Mutations in a nanobody against a CoA-binding domain-containing protein

The target was a CoA-binding domain-containing protein, with this sequence: MTELRQPSEIAQALSQSKVVAVVGFHHDPMKPAHYVPEYLSRQGYTVIPVNPSLAERGQSFFGQKAVSSLAEIATPVDIVEVFRRSDKVPEHLPDILSMSPAPRLVWMQQGIRNEAVARTLHEAGIDVVQDRCMLTDHRGLL

The starting nanobody, numbered sequentially along its chain, was: DVQLVESGGGLVQPGGSLRLSCAASESIANIKNMAWYRQGPGEQRELVAVIAKDNFTAYADSVKGRFTISRDNAKNMVYLLMSNLRPEDTAVYYCNRPRATPWGQGTQVTVSS

Computed backbone of the complex, before any changes:
């Protein structure tokens, strides 16, 4: 099994995490890549937006400056939340595998699934959630 | 423990090509993920390419389209074909399993400007 599927495992990961880096963060509040991270921020998570265009413009969201890549995050990250098309997720593997300390969990949002990425992360000791919404799960399990 | 020996580095002009080799002391057929890392002067070691057992590959943005990772399980070899090299590719290159220790000696690649 290359991913977490049990509600108790997902609930534990969410309850024990504090820092979420959001790959593919979007500036438009109407987009899930904005309002899901916004929800998490209101629930007490530190939410770090990862988006090259927003970082270049010097923009901040939820009290955190946007960064252009995961490599620019100097603090520990518990969850890497991914809002990228399934075929684009591999672009982030080198950064994720280079993070020190490693994130405990990579969360591919609803509609996003990549089995090759999931297997690679699992072999590296990183838990994976695929095709689920962090907002829906947080609201429903916590 | 699998011992890994890197080779194939050298001095090359910008725009040139090199092929790095990583020889494993044991069969790599059952090793799921292999990776190339590099460390430039005064920099942290970074992963530049990863290849899975089924030949799925992923690349850092800085090298995508220029570097190709491959593996030959029959020869217990992992390769990194580097093309269109730039001065910023100058580094010591290492192969390893993702997130594993220890590191080998690496192989120096120097791209003269």
């Amino acid at each position: 099994m290359t991913e977490l599927r049990q509600p108790s495992e997902i609930a534990q990961a969410l309850s024990q995490s504090k820092v979420v880096a959001v790959v593919g963060f979007h500036h438009d509040p109407m987009k899930p890549a904005h309002y899901v991270p916004e929800y998490l921020s209101r629930q007490g998570y530190t939410v770090i937006p990862v988006n090259p265009s927003l970082a270049e413009r010097g923009q901040s969201f939820f009290g955190q400056k946007a960064v252009s890549s995961l490599a620019e995050i100097a603090t520990p990250v518990d969850i890497v939340e991914v809002f990228r098309r399934s075929d684009k997720v591999p672009e982030h593997l080198p950064d994720i595998l280079s993070m020190s300390p490693a994130p405990r969990l990579v969360w591919m949002q609803q509609g996003i699934r990549n089995e090759a990425v999931a297997r690679t992360l699992h072999e590296a000791g990183i838990d994976v959630v695929q095709d689920r919404c962090m907002l829906t799960d947080h609201r429903g399990l916590l | 423990d699998v011992q890994l020996v890197e080779s194939g580095g050298g001095l090359v002009q910008p725009g040139g090509s090199l092929r790095l080799s990583c020889a494993a002391s044991e069969s790599i057929a059952n090793i799921k993920n292999m990776a190339w890392y590099r460390q430039g002067p005064g920099e942290q070691r970074e992963l530049v390419a990863v290849i899975a057992k089924d030949n799925f590959t992923a690349y850092a943005d800085s090298v995508k389209g220029r570097f190709t990772i491959s593996r030959d399980n029959a020869k217990n070899m992992v390769y990194l074909l580097m093309s269109n090299l730039r001065p910023e590719d100058t580094a010591v290159y290492y192969c390893n399993r993702p997130r594993a220790t220890p590191w080998g000696q690496g192989t120096q690649v120097t791209v003269s400007s």

All structures and binding effects described here were predicted by computer, and none was measured.

The first candidate was F56N + R99V. In the binder's CDR2, F56 lay against target P90, L93 and A116, while R99 in CDR3 touched target A102 and hydrogen-bonded to the backbone of target M99. Predicted binding was greatly reduced, and the start remained the working design. No reliable complex emerged. Losing either a hydrophobic ring or a long hydrogen-bond donor could have been responsible.

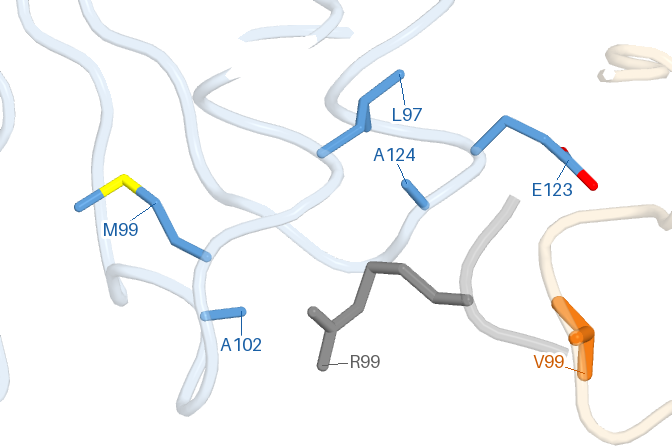
R99V is laid onto the earlier design's pose, with the old side chain gray, the new one orange, and target residues including M99 and A102 blue. In every panel, a dashed line is a polar contact in that particular model; the text counts only contacts that most of the models share.

Next came V50M, at a CDR2 valine that rested on target L97. This sharply reduced predicted binding, leaving the nanobody without a convincing placement. Methionine is also hydrophobic, so the likely problem was shape: a longer chain where a compact one had fitted.

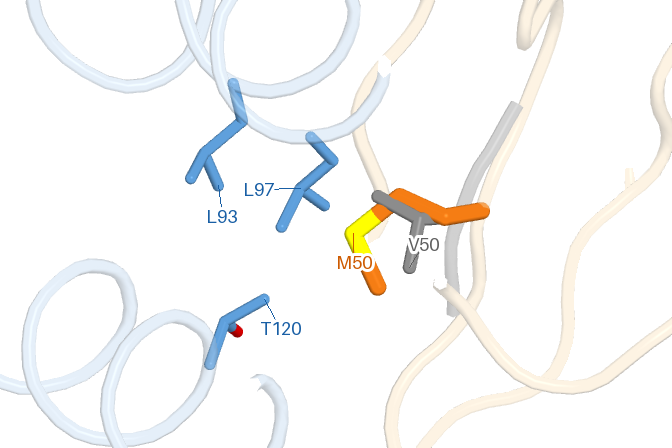
V50M is shown beside target L93, L97 and T120.

K32R + F56Y made two conservative changes. Binder K32, in CDR1, leaned on target E123 and formed a salt bridge with it, and F56 covered target P90, L93 and A116. Predicted binding was much reduced, with no dependable structure to inspect. Arginine kept the charge and tyrosine kept the ring, which suggested that finer details mattered at one or both positions.

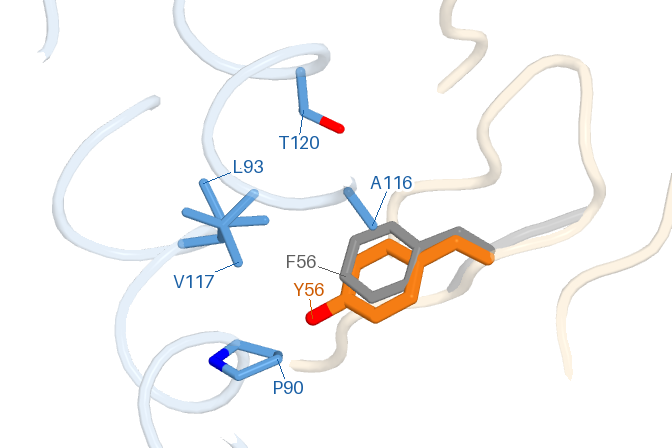
F56Y is overlaid on the earlier design's pose, near target P90, L93 and A116.

R99N changed only the binder arginine that reached target A102 and the backbone of target M99. The result was a large reduction in predicted binding, and the binding mode became uncertain. Asparagine can donate hydrogen bonds too, so the arginine's reach, or perhaps its charge, seemed to matter.

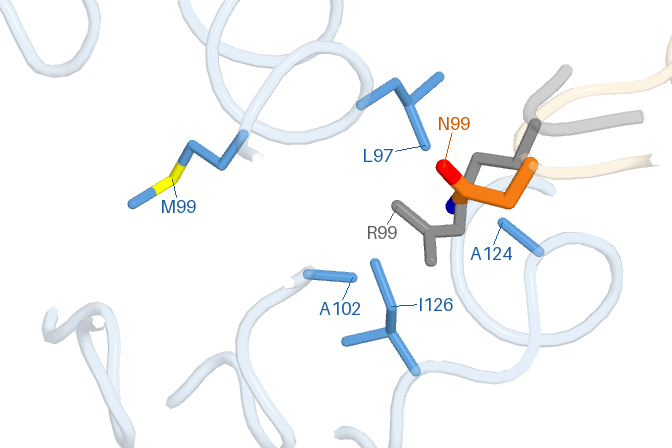
R99N appears with target M99, A102 and A124.

With A52P, the mutation fell on a CDR2 alanine that only grazed target T120. Predicted binding was strongly reduced, and no clear arrangement of the two chains emerged. So faint a contact hardly explained that. Proline restricts the backbone and removes its amide hydrogen, and it may have distorted the loop.

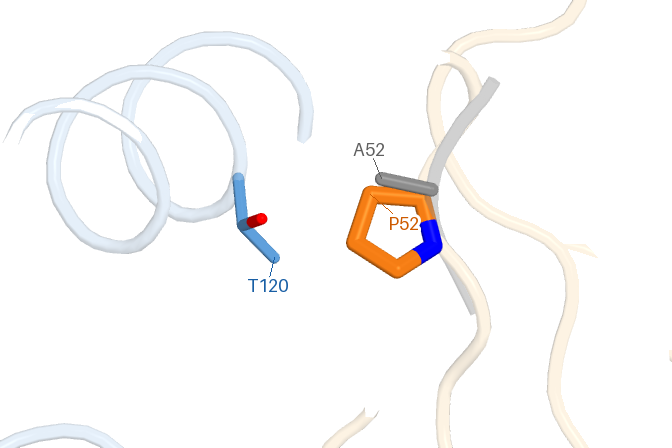
A52P is placed on the earlier design's pose, next to target T120.

N33V replaced a CDR1 asparagine that touched target T120 and E123 and hydrogen-bonded to the T120 backbone. Predicted binding improved, and this candidate became the working design. The valine sat against target E123, without the hydrogen bond. A partly buried amide must give up water to make such a bond, so a small nonpolar side chain may have been the better bargain.

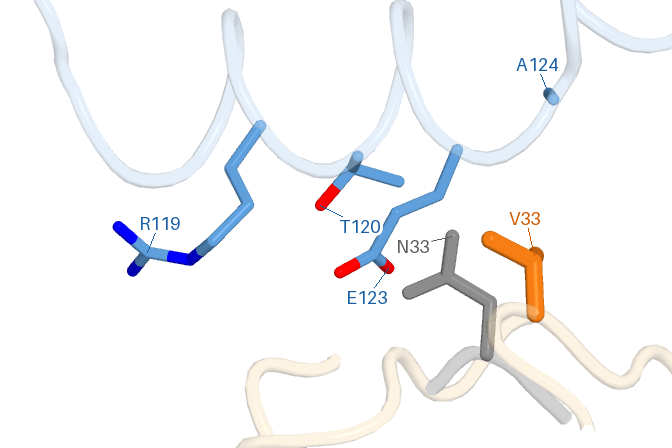
N33V is drawn with target R119, T120, E123 and A124.

On that background, A52G removed the methyl group of binder A52, which now rested on target T120. Predicted binding was reduced, so the alanine stayed. Glycine made no lasting contact with the target and probably loosened the loop as well. Together with the proline result, this pointed to a small side chain on an ordinary backbone.

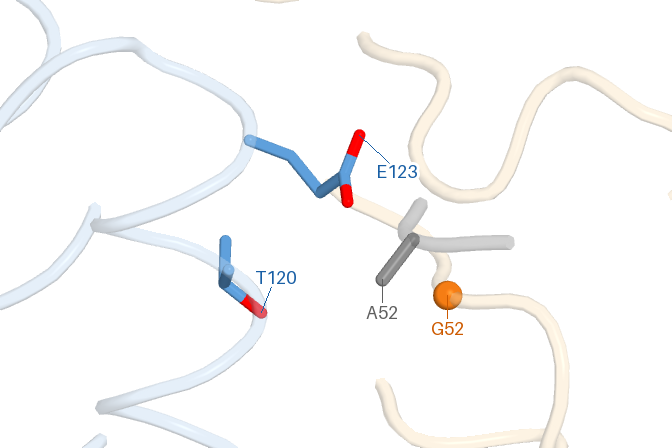
A52G is shown near target T120 and E123.

The following candidate, V33E, exchanged the binder valine lying against target E123 for glutamate. It greatly reduced predicted binding and gave no trustworthy complex. An acid facing another acid would be expected to repel it, and glutamate is even harder to take out of water than the original asparagine.

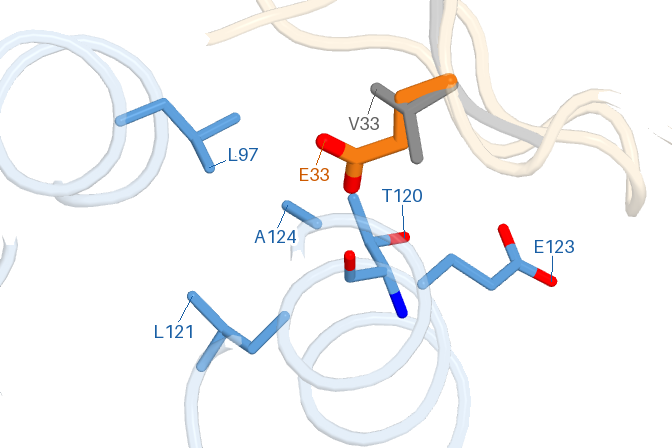
V33E is superimposed on the earlier design's pose, among target L97, T120, E123 and A124.

K32Y + T57A altered binder K32, which at this stage touched target E123 without a steady salt bridge, and T57, a CDR2 residue with no persistent target contact. Predicted binding was greatly improved, and both mutations joined N33V in the working design. Y32 lay against target R119 as well as E123, while A57 still made no regular contact. Meanwhile, binder V33 lost its contact with target E123, and binder D54 lost a salt bridge to target R119. A broad ring across the long side chains of R119 and E123 was a plausible source of the gain, although an indirect contribution from T57A could not be excluded.

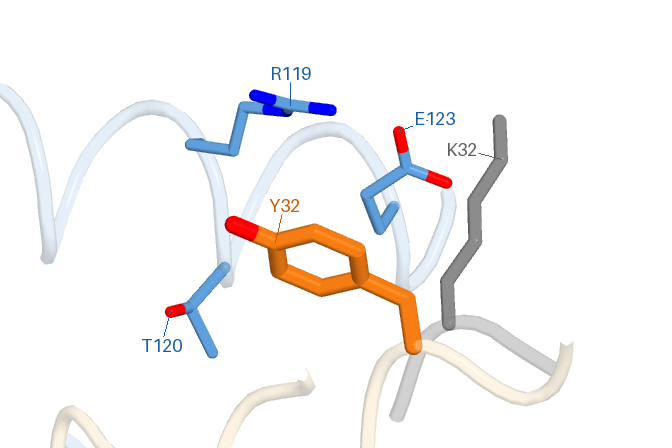
K32Y appears alongside target R119, T120 and E123.

F56E put an acid in place of the binder ring that now contacted target P90, L93, A116 and V117. Predicted binding was severely reduced, and the nanobody could not be placed with confidence. Those target residues are all nonpolar, so they presumably offered nothing to offset the cost of burying a charge.

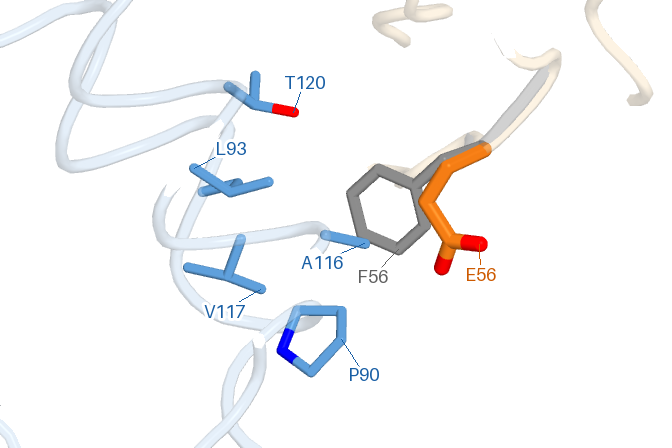
F56E is laid onto the earlier design's pose, facing target P90, L93, A116 and V117.

F56Y, this time alone, added a hydroxyl to the same ring on the same nonpolar patch of the target. That was enough for a large reduction in predicted binding. No credible complex was left to show why, but the hydroxyl may have crowded the patch or lacked a hydrogen-bond partner. This mutation could therefore have accounted for the earlier K32R + F56Y result.

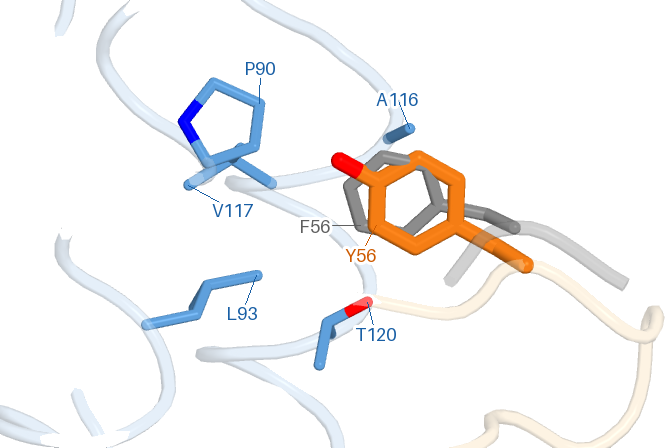
F56Y is shown with target P90, L93, A116 and V117.

Y32K + A52G returned lysine to the binder position where tyrosine met target R119 and E123, and trimmed the alanine that brushed target T120. Predicted binding was much reduced. K32 kept only the E123 contact, and G52 just skimmed that residue. Binder V33 regained target E123, binder K53 made a backbone hydrogen bond to it, and the salt bridge from binder D54 to target R119 returned. These additions apparently did not make up for the side chains removed. The drop exceeded that seen earlier for A52G alone, consistent with a contribution from the tyrosine.

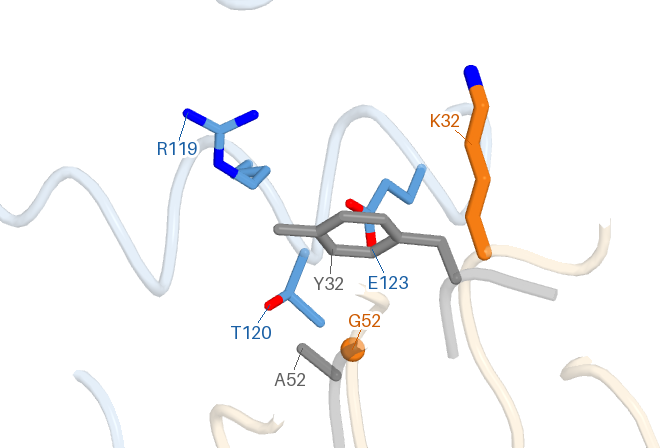
Y32K + A52G is drawn beside target R119, T120 and E123.

A58G concerned another CDR2 alanine, whose methyl group met target P90 and L93. Here predicted binding was sharply reduced, with no well-defined complex. The methyl probably completed the hydrophobic surface beside binder F56, though the extra backbone freedom of glycine could also have done harm.

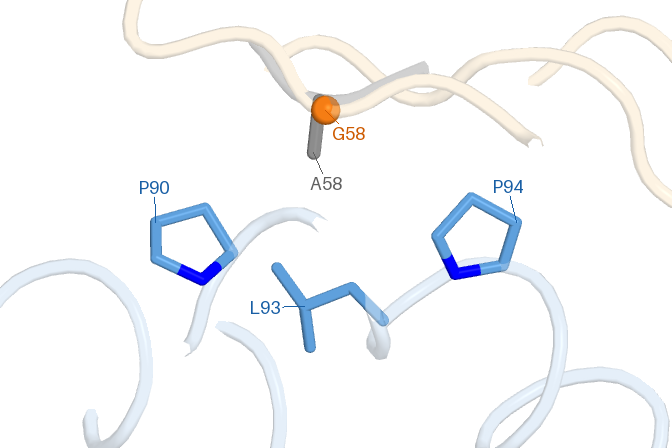
A58G appears next to target P90, L93 and P94.

Y32N + R99I involved two binder loops. Y32 lay on target R119 and E123, while R99 touched target A102 and now gave its hydrogen bond to the backbone of target A124. The pair greatly reduced predicted binding and left the nanobody's position unresolved. Asparagine lacks the ring's broad surface and the isoleucine side chain cannot hydrogen-bond, so either might have been at fault.

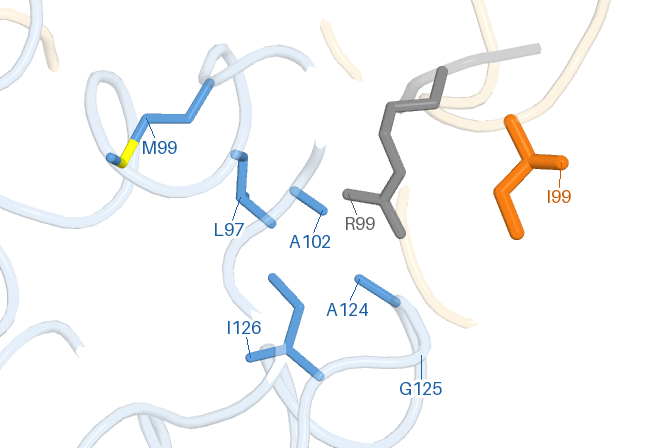
R99I is overlaid on the earlier design's pose, near target M99, A102 and A124.

In F56L + P98Y, leucine replaced the binder ring on target P90, L93, A116 and V117, and tyrosine replaced a CDR3 proline in glancing contact with target L97. Predicted binding was strongly reduced, and no reliable contacts could be read. Leucine may have underfilled the patch, or tyrosine may have crowded or reshaped CDR3.

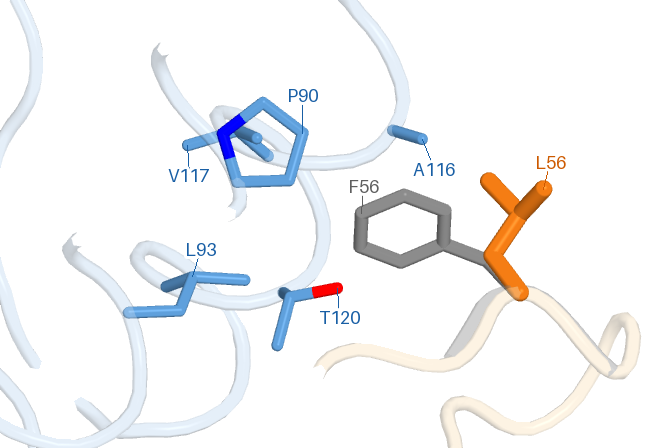
F56L is placed on the earlier design's pose, with target P90, L93, A116 and V117.

Y32F + R99K took the hydroxyl off the binder ring touching target R119 and E123, and substituted lysine for the arginine reaching target A102 and the A124 backbone. A large reduction in predicted binding followed, without a dependable model of the complex. Keeping a ring and a positive charge was insufficient, suggesting that the hydroxyl, the arginine's flat guanidinium group, or both were important.

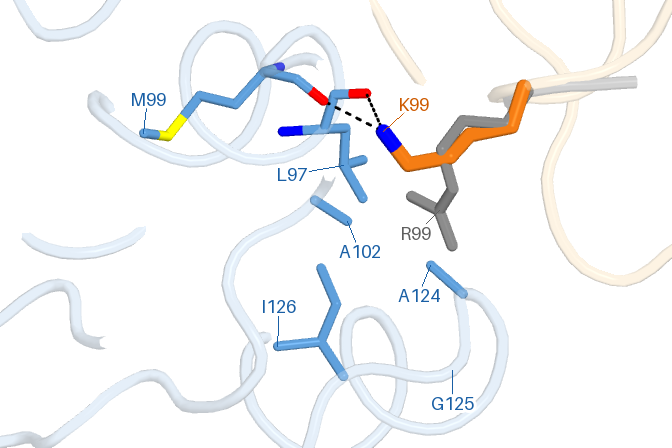
R99K is shown among target M99, A102, A124 and G125.

Y32H on its own put a smaller ring where the binder tyrosine spanned target R119 and E123. Predicted binding was reduced, and the working design kept its tyrosine. Histidine touched only E123, while binder V33 again met target E123 and binder D54 recovered its salt bridge to target R119. As with lysine, the result suggested that R119 was better served by a tyrosine lying against it than by that charge pair.

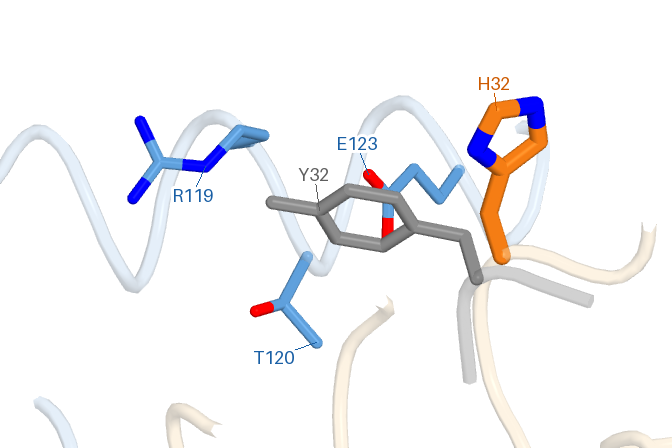
Y32H is drawn with target R119, T120 and E123.

F56L was then tried alone, replacing the binder phenylalanine that covered target P90, L93, A116 and V117. It reduced predicted binding. Leucine retained P90 and A116 but lost L93 and V117. Among other shifts, binder A58 also lost target L93, and binder R99 moved its hydrogen bond from target A124 to target M99. A smaller hydrophobic group seemed to fill the patch incompletely, yet was better tolerated than glutamate or tyrosine. The milder loss also implied that P98Y had added to the damage in the earlier pair.

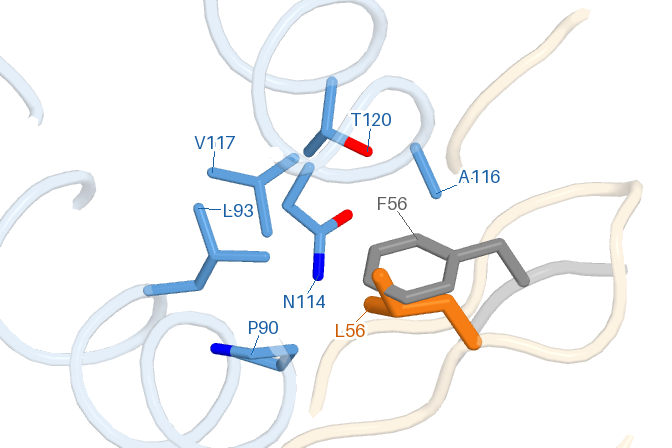
F56L appears beside target P90, L93, A116 and V117.

The best design overall was therefore K32Y + N33V + T57A, with predicted binding greatly improved over the start. Its sequence was: DVQLVESGGGLVQPGGSLRLSCAASESIANIYVMAWYRQGPGEQRELVAVIAKDNFAAYADSVKGRFTISRDNAKNMVYLLMSNLRPEDTAVYYCNRPRATPWGQGTQVTVSS

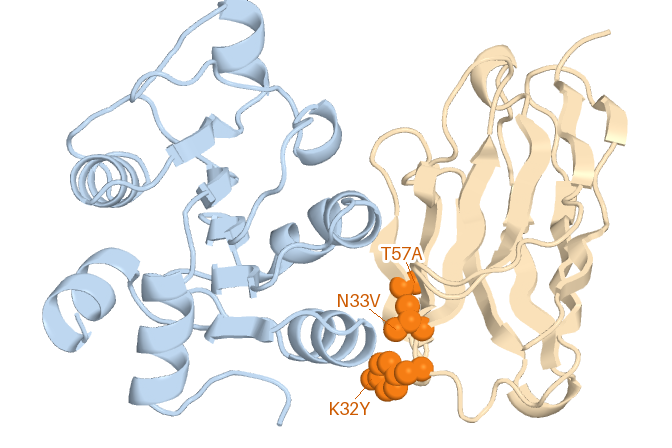
The whole final complex is shown with the target pale blue, the binder pale orange, and the side chains of K32Y + N33V + T57A as orange spheres.

What the predictions favored against this target was, first, a closely fitted hydrophobic surface. Binder F56 covered target P90, L93, A116 and V117, with the small A58 beside it on P90 and L93. The compact binder V50 met target L97, and framework L47, which was never varied, met target P94.

Around that surface, they favored tyrosine at binder position 32, across target R119 and E123, and a small nonpolar residue at 33, where valine touched target T120 in the final model. At binder position 99 they favored arginine, reaching target A102 and the A124 backbone. Alanine was preferred at 52, while the value of alanine at 57 was never separated from that of Y32. Target E91 formed a salt bridge with binder K64 and lay close to the like-charged binder D61, but neither pairing was tested.

The changes to avoid in the binder, by these predictions, were a charge, a hydroxyl or a smaller side chain at 56, an acid at 33, extra length at 50, histidine at 32, a short side chain at 99, glycine at 52 or 58, proline at 52, and probably a bulky ring at 98. On the whole, well-fitted packing appeared to count for more than an additional salt bridge or hydrogen bond.